# Mutating a minibinder against bacterial aspartate kinase

The target is a bacterial aspartate kinase, possibly a single domain of it: MLTLTILPEVLAICRLSTDEVVPAWTMLGEFVSITHTRDELSIVCATENVPPDVQADRGWRGLKVEGPLDLGLTGILASLANPLAAAQINLFAVATFDTDYLLVKEYNLARACETLRQAGHVVHQD

The starting design is a 66-residue minibinder: GRRTLEAPLSNGRVLTLEVDDDGNIVRIRSGPDDDEVVTVTRTSRKYTVTLRNKNGILAEATVYEQ

Co-folded model of the target and the binder:
Amino acid sequence: MLTLTILPEVLAICRLSTDEVVPAWTMLGEFVSITHTRDELSIVCATENVPPDVQADRGWRGLKVEGPLDLGLTGILASLANPLAAAQINLFAVATFDTDYLLVKEYNLARACETLRQAGHVVHQD
Amino acid sequence: GRRTLEAPLSNGRVLTLEVDDDGNIVRIRSGPDDDEVVTVTRTSRKYTVTLRNKNGILAEATVYEQ
Repeated sequence: MLTLTILPEVLAICRLSTDEVVPAWTMLGEFVSITHTRDELSIVCATENVPPDVQADRGWRGLKVEGPLDLGLTGILASLANPLAAAQINLFAVATFDTDYLLVKEYNLARACETLRQAGHVVHQD
Repeated sequence: GRRTLEAPLSNGRVLTLEVDDDGNIVRIRSGPDDDEVVTVTRTSRKYTVTLRNKNGILAEATVYEQ
């Protein structure tokens, strides 16, 4: 059993070049995730702040897994992702050292929460 | 203005962040090597930084916005 909290913001997954400065508009919301690889600068941030010409996948909602997670534990992500996959709900995962965030499309949010609850998890509104 | 913050990771490696006057990240300097991924996540007033490769998380740091 895990406890999740629904984040209040509608999020976008933005793709920028690796040479780009992190734009100030990404930092205006509360949740920001910046992922930097050799090939990509990917930023998850509040959709309302993303300029219309930015390459982005918009309309996501975030579910924070509560509590620090032990990185040695197995199956934590799978226990969340497998029920969602069985319900044919696409997800985007952001893993941090302390916890995971699951993103689902806003139009799937209610179904995602019900699916996770039926799998034995607790889902709170923020 | 711009200033730098150092994010000393748990493996001793230091990532350098450029921040603005409000503490917002403007750029991640000292980016990942070829097979590495750097992720910085902010919620509320906490930044978490992870460095990963194909084997998992190599290092981490937590930075609090002041």

The site centres on a target strand running from Val32 to Thr37. Around it, the target offers hydrophobic and aromatic side chains (Val22, Met27, Phe31, Phe97 and Tyr101) and charged ones (Glu20, Glu30, Arg38 and Asp98).

All structures and binding effects here are inferred by computation, not observed in experiments. Each design is made from, and compared with, the best one so far, called the reference.

## T43M

As a result of T43M, predicted affinity increases. The starting binder cannot be placed reliably on the target, whereas Met43, on the binder's fourth strand, rests against target Phe31. A long, flexible side chain probably fits this aromatic ring better than short, branched threonine. This design becomes the reference.

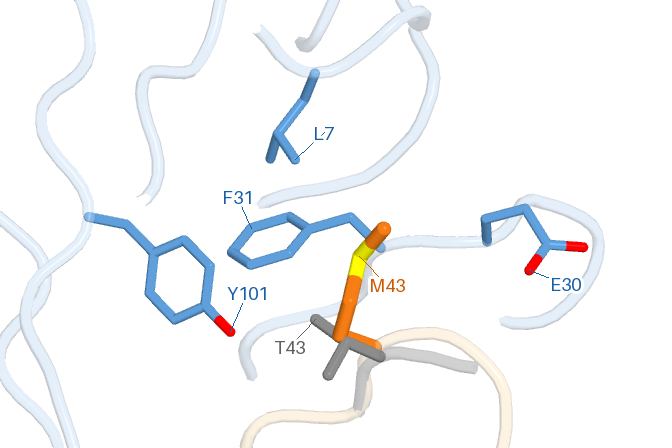
T43M near target Phe31 and Tyr101, with the old side chain in gray, the new one in orange and target residues in blue. In every panel, a dashed line is a polar contact in that particular model; a bond that most other predictions lack is treated as absent in the text.

## T41V

With T41V, the binder is predicted to bind as before. On the binder's fourth strand, Thr41 touches target Phe31, Ser33 and Thr96 and hydrogen-bonds to the serine. Valine gives up that bond, keeps the packing and adds target Tyr101, while binder Met43 reaches target Glu30. Gains and losses may cancel, and the reference stays.

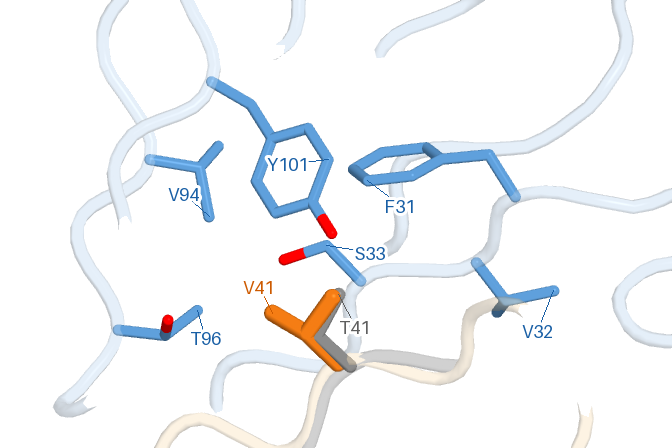
T41V with target Phe31, Ser33, Thr96 and Tyr101.

## I28T and E60A

So, the I28T and E60A design versus the reference: they are predicted to bind about equally. On the binder's third strand, Ile28 lies against target His36. Thr28 hydrogen-bonds to it instead, touches target Ile34 and pairs with the backbone of target Glu20. On the sixth strand, binder Ala60 meets target Phe97 as glutamate did. Binder Pro32 loses its contacts, perhaps offsetting the new bonds. Neither mutation is kept.

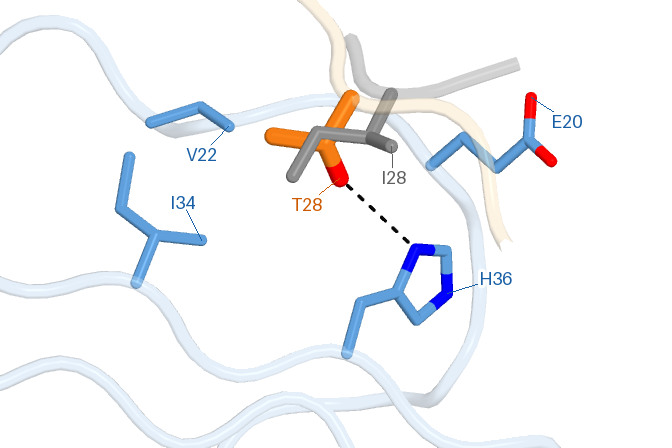
I28T with target Glu20, Val22, Ile34 and His36.

## R42E

It seems from the prediction that the R42E design binds far less strongly than the reference. Binder Arg42, on the fourth strand, hydrogen-bonds to the backbone of target Met27 and Gly29, leans on target Met27 and Val32, and pairs backbones with that valine. With glutamate, no dependable binding arrangement emerges. A negative charge is plausibly repelled by the target's backbone oxygens and nearby Glu30. The arginine stays.

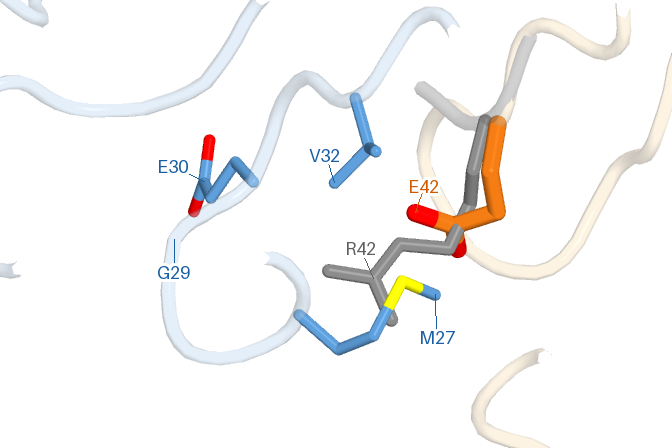
R42E with target Met27, Gly29, Glu30 and Val32.

## P32L

The predicted affinity conferred by P32L exceeds that of the reference. In a binder loop, Pro32 touches target His36 and Thr37. Leucine touches only the threonine, while binder Met43 gains target Glu30. The contacts offer no clear explanation, though removing proline's rigid ring may let the loop settle. This design is the new reference.

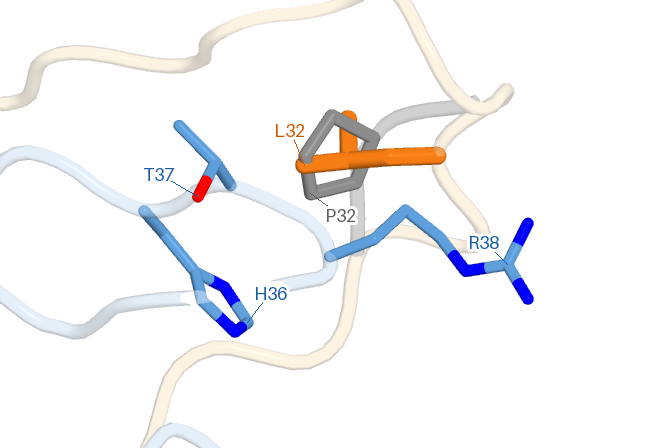
P32L with target His36, Thr37 and Arg38.

## M43I and T50G

Should the binder carry M43I and T50G, its affinity is expected to fall. Binder Ile43 keeps target Phe31 and exchanges target Glu30 for Tyr101. On the fifth strand, binder Thr50 grazes target Ala95, Thr96 and Phe97, while glycine makes no lasting contact. Binder Arg52 also loses its hydrogen bond to the backbone of target Ala95. Isoleucine's branching may fit poorly, or glycine may loosen the strand; the two effects cannot be separated. Both mutations are dropped.

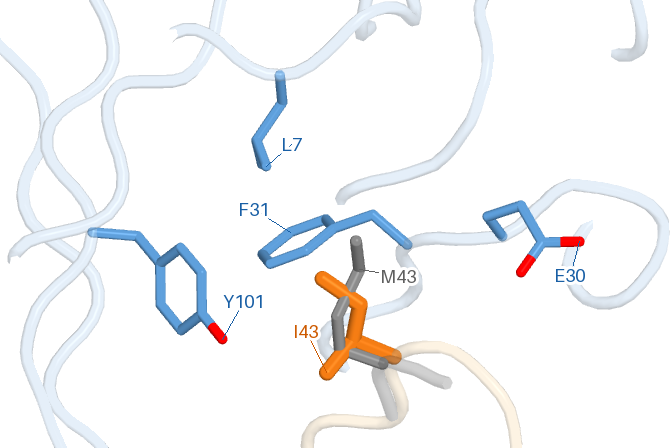
M43I with target Glu30, Phe31 and Tyr101.

## S30D

As a result of S30D, modelled affinity decreases. Ser30, in a binder loop, only brushes target His36, and aspartate finds no stable partner, although binder Ile28 gains contact with that histidine. These small shifts do not explain the decline; one possibility is the cost of an unpaired charge beside the interface. The reference stands.

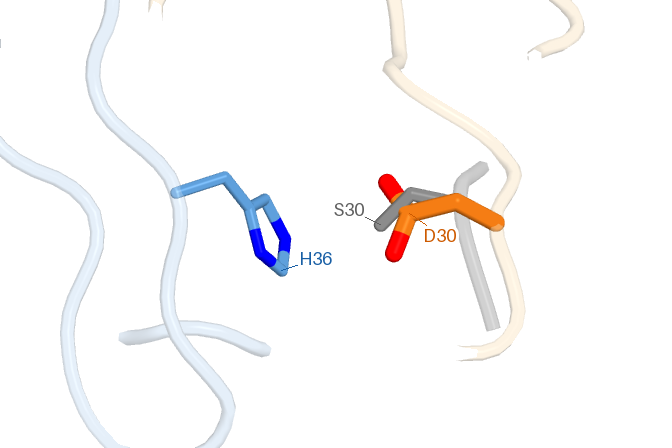
S30D with target His36.

## V26S

With V26S, the binder is expected to bind as readily as before. On the binder's third strand, valine and serine make the same backbone hydrogen bond with target Val22. That bond uses no side-chain atoms, which probably explains the tolerance. The mutation is not carried forward.

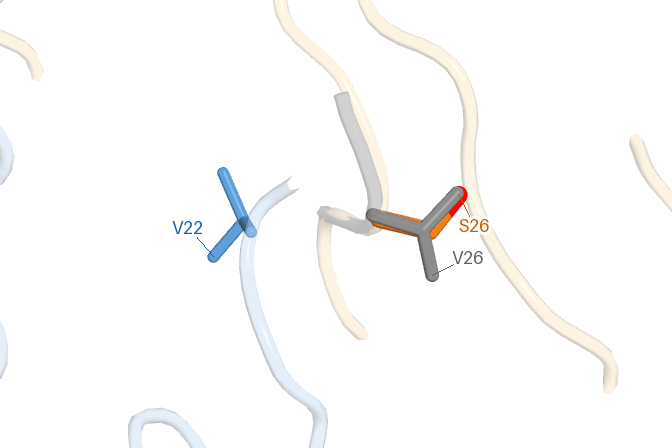
V26S with target Val22.

## D34N and R42H

So, the D34N and R42H design versus the reference: it is predicted to bind more weakly. Asp34, in a binder loop, forms a salt bridge with target Arg38, which asparagine replaces with a hydrogen bond and packing. Binder His42 still touches target Met27 and pairs with target Val32, but lacks arginine's bonds to the Met27 and Gly29 backbone. Elsewhere in the binder, Leu32 and Thr48 gain contacts and Arg52 loses its hydrogen bond. Neither mutation can be blamed alone, and neither is kept.

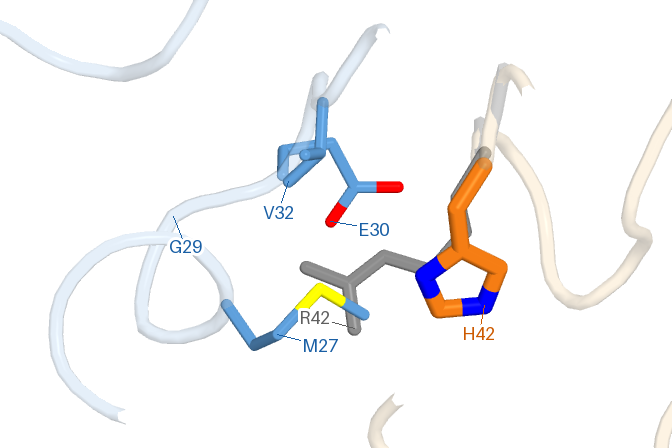
R42H with target Met27, Gly29, Glu30 and Val32.

## M43H

It seems that the M43H design, as modelled, binds about as strongly as the reference. Binder Met43 lies against target Glu30 and Phe31, whereas histidine touches target Phe31 and Tyr101 and hydrogen-bonds to the tyrosine. A ring apparently suits this aromatic patch too. Binder Arg52 again loses its hydrogen bond, this time with no net penalty. The methionine stays.

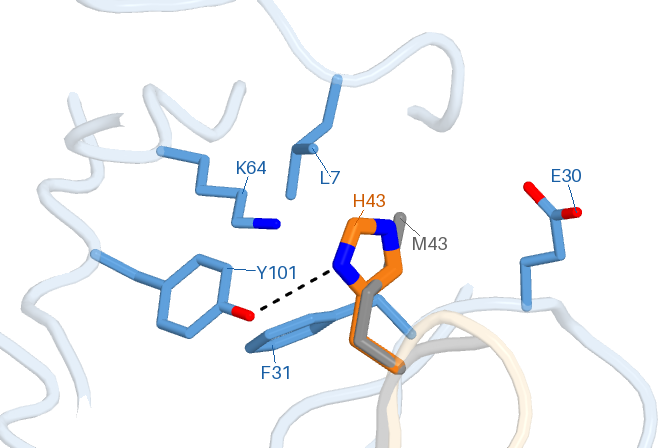
M43H with target Glu30, Phe31, Lys64 and Tyr101.

## R42M

The computed affinity conferred by R42M roughly equals that of the reference. Binder Met42 loses the hydrogen bonds to target Met27 and Gly29, but retains the packing against Met27 and the backbone pairing with target Val32. Arginine's charge and side-chain bonds thus look dispensable, suggesting that glutamate suffers mainly from its negative charge. The reference is unchanged.

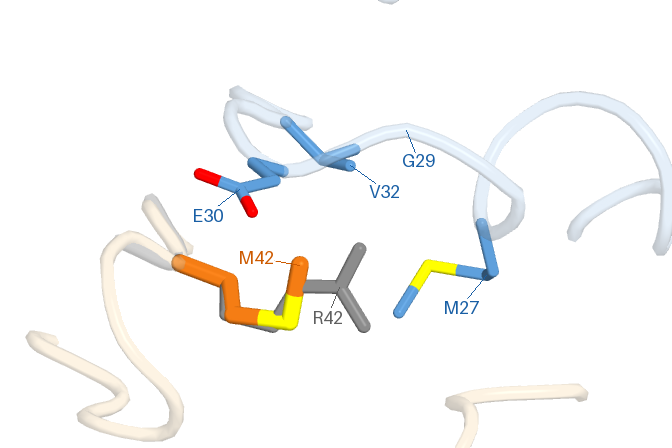
R42M with target Met27, Gly29, Glu30 and Val32.

## D34A

Should the binder carry D34A, its affinity is predicted to hold steady. Binder Ala34 cannot form aspartate's salt bridge with target Arg38 and simply rests against it. Salt bridges on loops often contribute little because water competes for both charges, which may apply here. The aspartate stays.

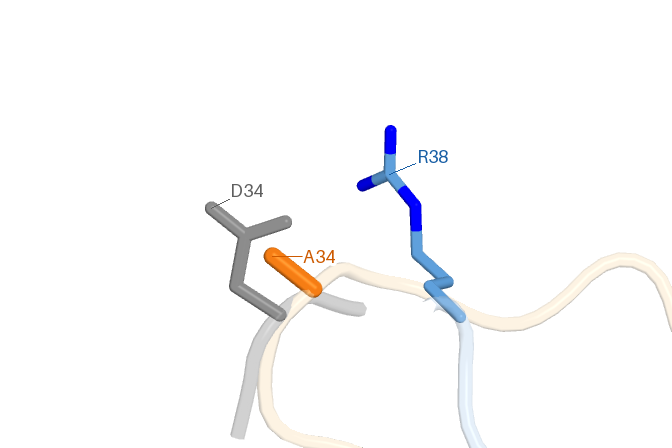
D34A with target Arg38.

## V26L and R27F

As a result of V26L and R27F, predicted affinity decreases. Binder Leu26 only skims target Val22, without valine's backbone hydrogen bond. Next to it, binder Arg27 lightly touches target Asp19, Val21 and Val22, whereas phenylalanine settles against Val22. Disturbed pairing of the binder's third strand is a plausible cause, but either mutation could be responsible. Both are discarded.

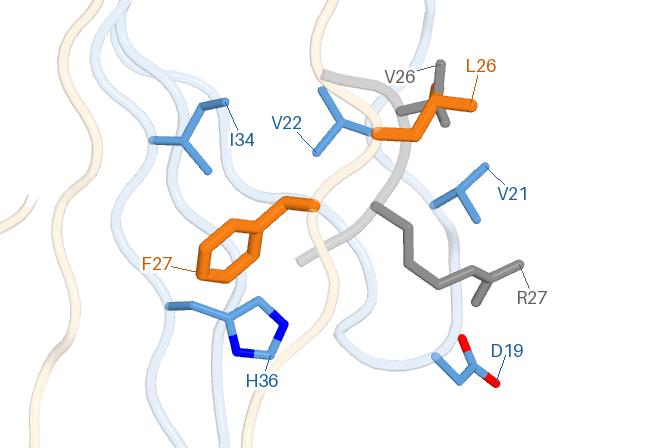
V26L and R27F with target Asp19, Val21 and Val22.

## V26A

With V26A, the modelled binder holds the target about as well as before. Binder Ala26 preserves the backbone bond with target Val22, as serine does, so a small side chain seems sufficient. The hydrogen bond from binder Arg52 disappears without evident cost. The reference keeps its valine.

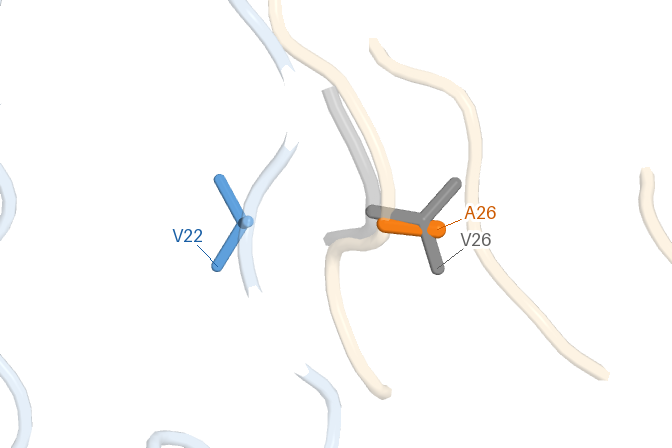
V26A with target Val22.

## S30A and T41V

So, the S30A and T41V design versus the reference: it is predicted to bind more tightly. Binder Ala30 gives up serine's faint contact with target His36. Binder Val41 stays against target Phe31, Ser33 and Thr96 without threonine's hydrogen bond, and binder Thr48 gains contact with target Thr96. T41V alone is neutral in an earlier reference, so the benefit may come from S30A or from the combination; the contacts do not settle it. Both mutations enter the reference.

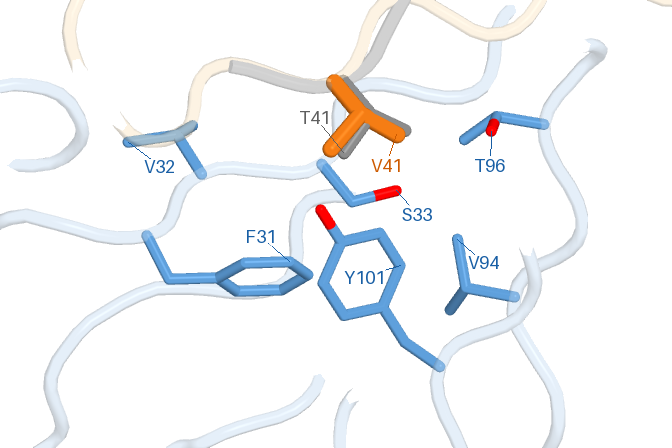
T41V with target Phe31, Ser33, Thr96 and Tyr101.

## I28T

It seems from the prediction that the I28T design binds less strongly than the reference. Binder Ile28 now sits against target Ile34 and pairs with the backbone of target Glu20. Threonine trades both for a hydrogen bond to target His36. In the neutral design with E60A, threonine makes all of these contacts, so its cost probably depends on the surrounding sequence. The isoleucine stays.

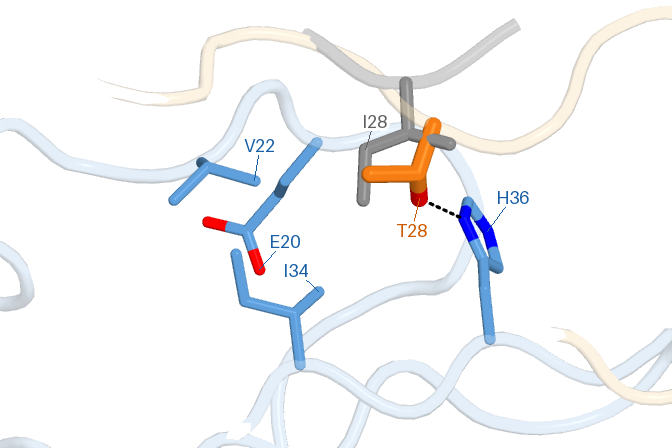
I28T with target Glu20, Val22, Ile34 and His36.

## V38R

The predicted affinity conferred by V38R far exceeds that of the reference. On the fourth strand, binder Val38 touches target His36 and pairs with its backbone. Arginine keeps both interactions and adds a hydrogen bond to the same residue. Binder Ile28 and Leu32 also close in on that histidine, and Ile28 reaches target Val22. Arginine offers a long stem for packing and a polar tip for bonding, and the large gain may reflect this whole region fitting more snugly. This design becomes the reference.

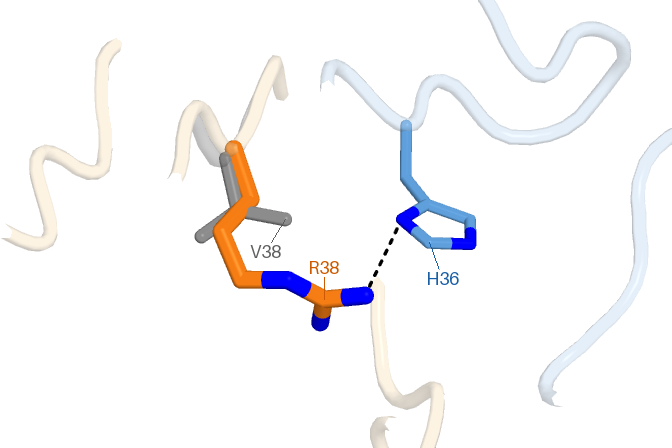
V38R with target His36.

## R52L

Should the binder carry R52L, its affinity is expected to hold steady. In this reference, Arg52 on the binder's fifth strand only just reaches target Ala95, and leucine makes no persistent contact. There is apparently little to lose here, and the mutation is not kept.

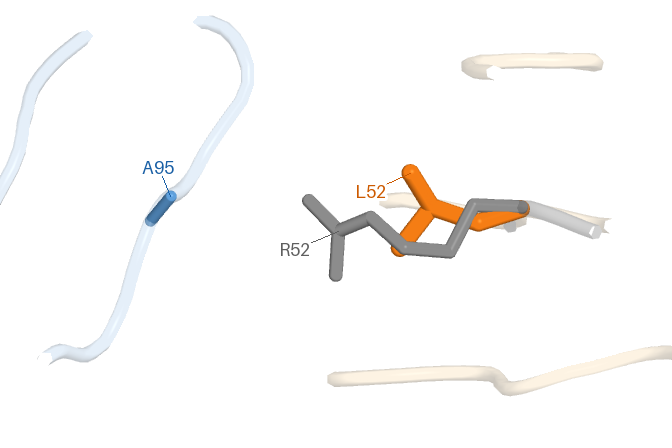
R52L with target Ala95.

## The final design and what the target favors

The best design carries S30A, P32L, V38R, T41V and T43M: GRRTLEAPLSNGRVLTLEVDDDGNIVRIRAGLDDDEVRTVVRMSRKYTVTLRNKNGILAEATVYEQ

It has a confidently modelled interface and is predicted to bind far more strongly than the starting design.

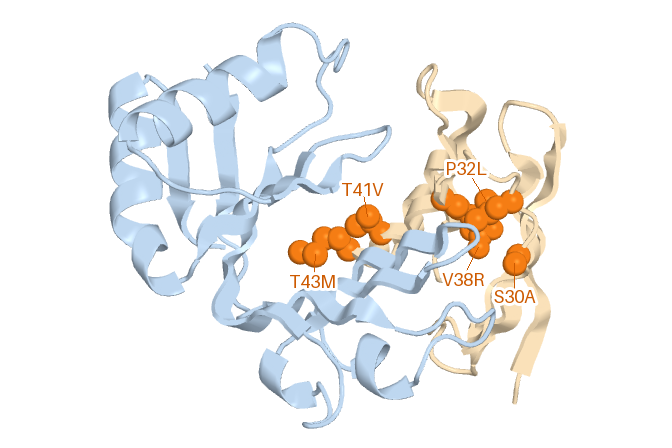
The final complex, with the target in pale blue, the binder in pale orange and side chains that differ from the start as orange spheres.

The predictions favor a binder that pairs its backbone with the target's. Binder positions 38, 40 and 42 bond to target His36, Ile34 and Val32, while binder positions 26 and 28 bond to target Val22 and Glu20.

On this framework, they favor arginine at binder position 38, with isoleucine at 28 and leucine at 32, all gathered around target His36. Target Phe31 and Tyr101 are well matched by methionine or histidine at binder position 43, and binder Val41 is favored in combination with Ala30. Binder position 42 suits a long side chain, arginine or methionine, against target Met27. There is more freedom elsewhere in the binder: position 26 accepts small residues, and neither 34 nor 52 needs its charge.

The predictions argue against negative charge at binder position 30 and especially at 42, and against threonine alone at 28. The pairs M43I with T50G, D34N with R42H, and V26L with R27F are also disfavored, although the share of each mutation remains unknown.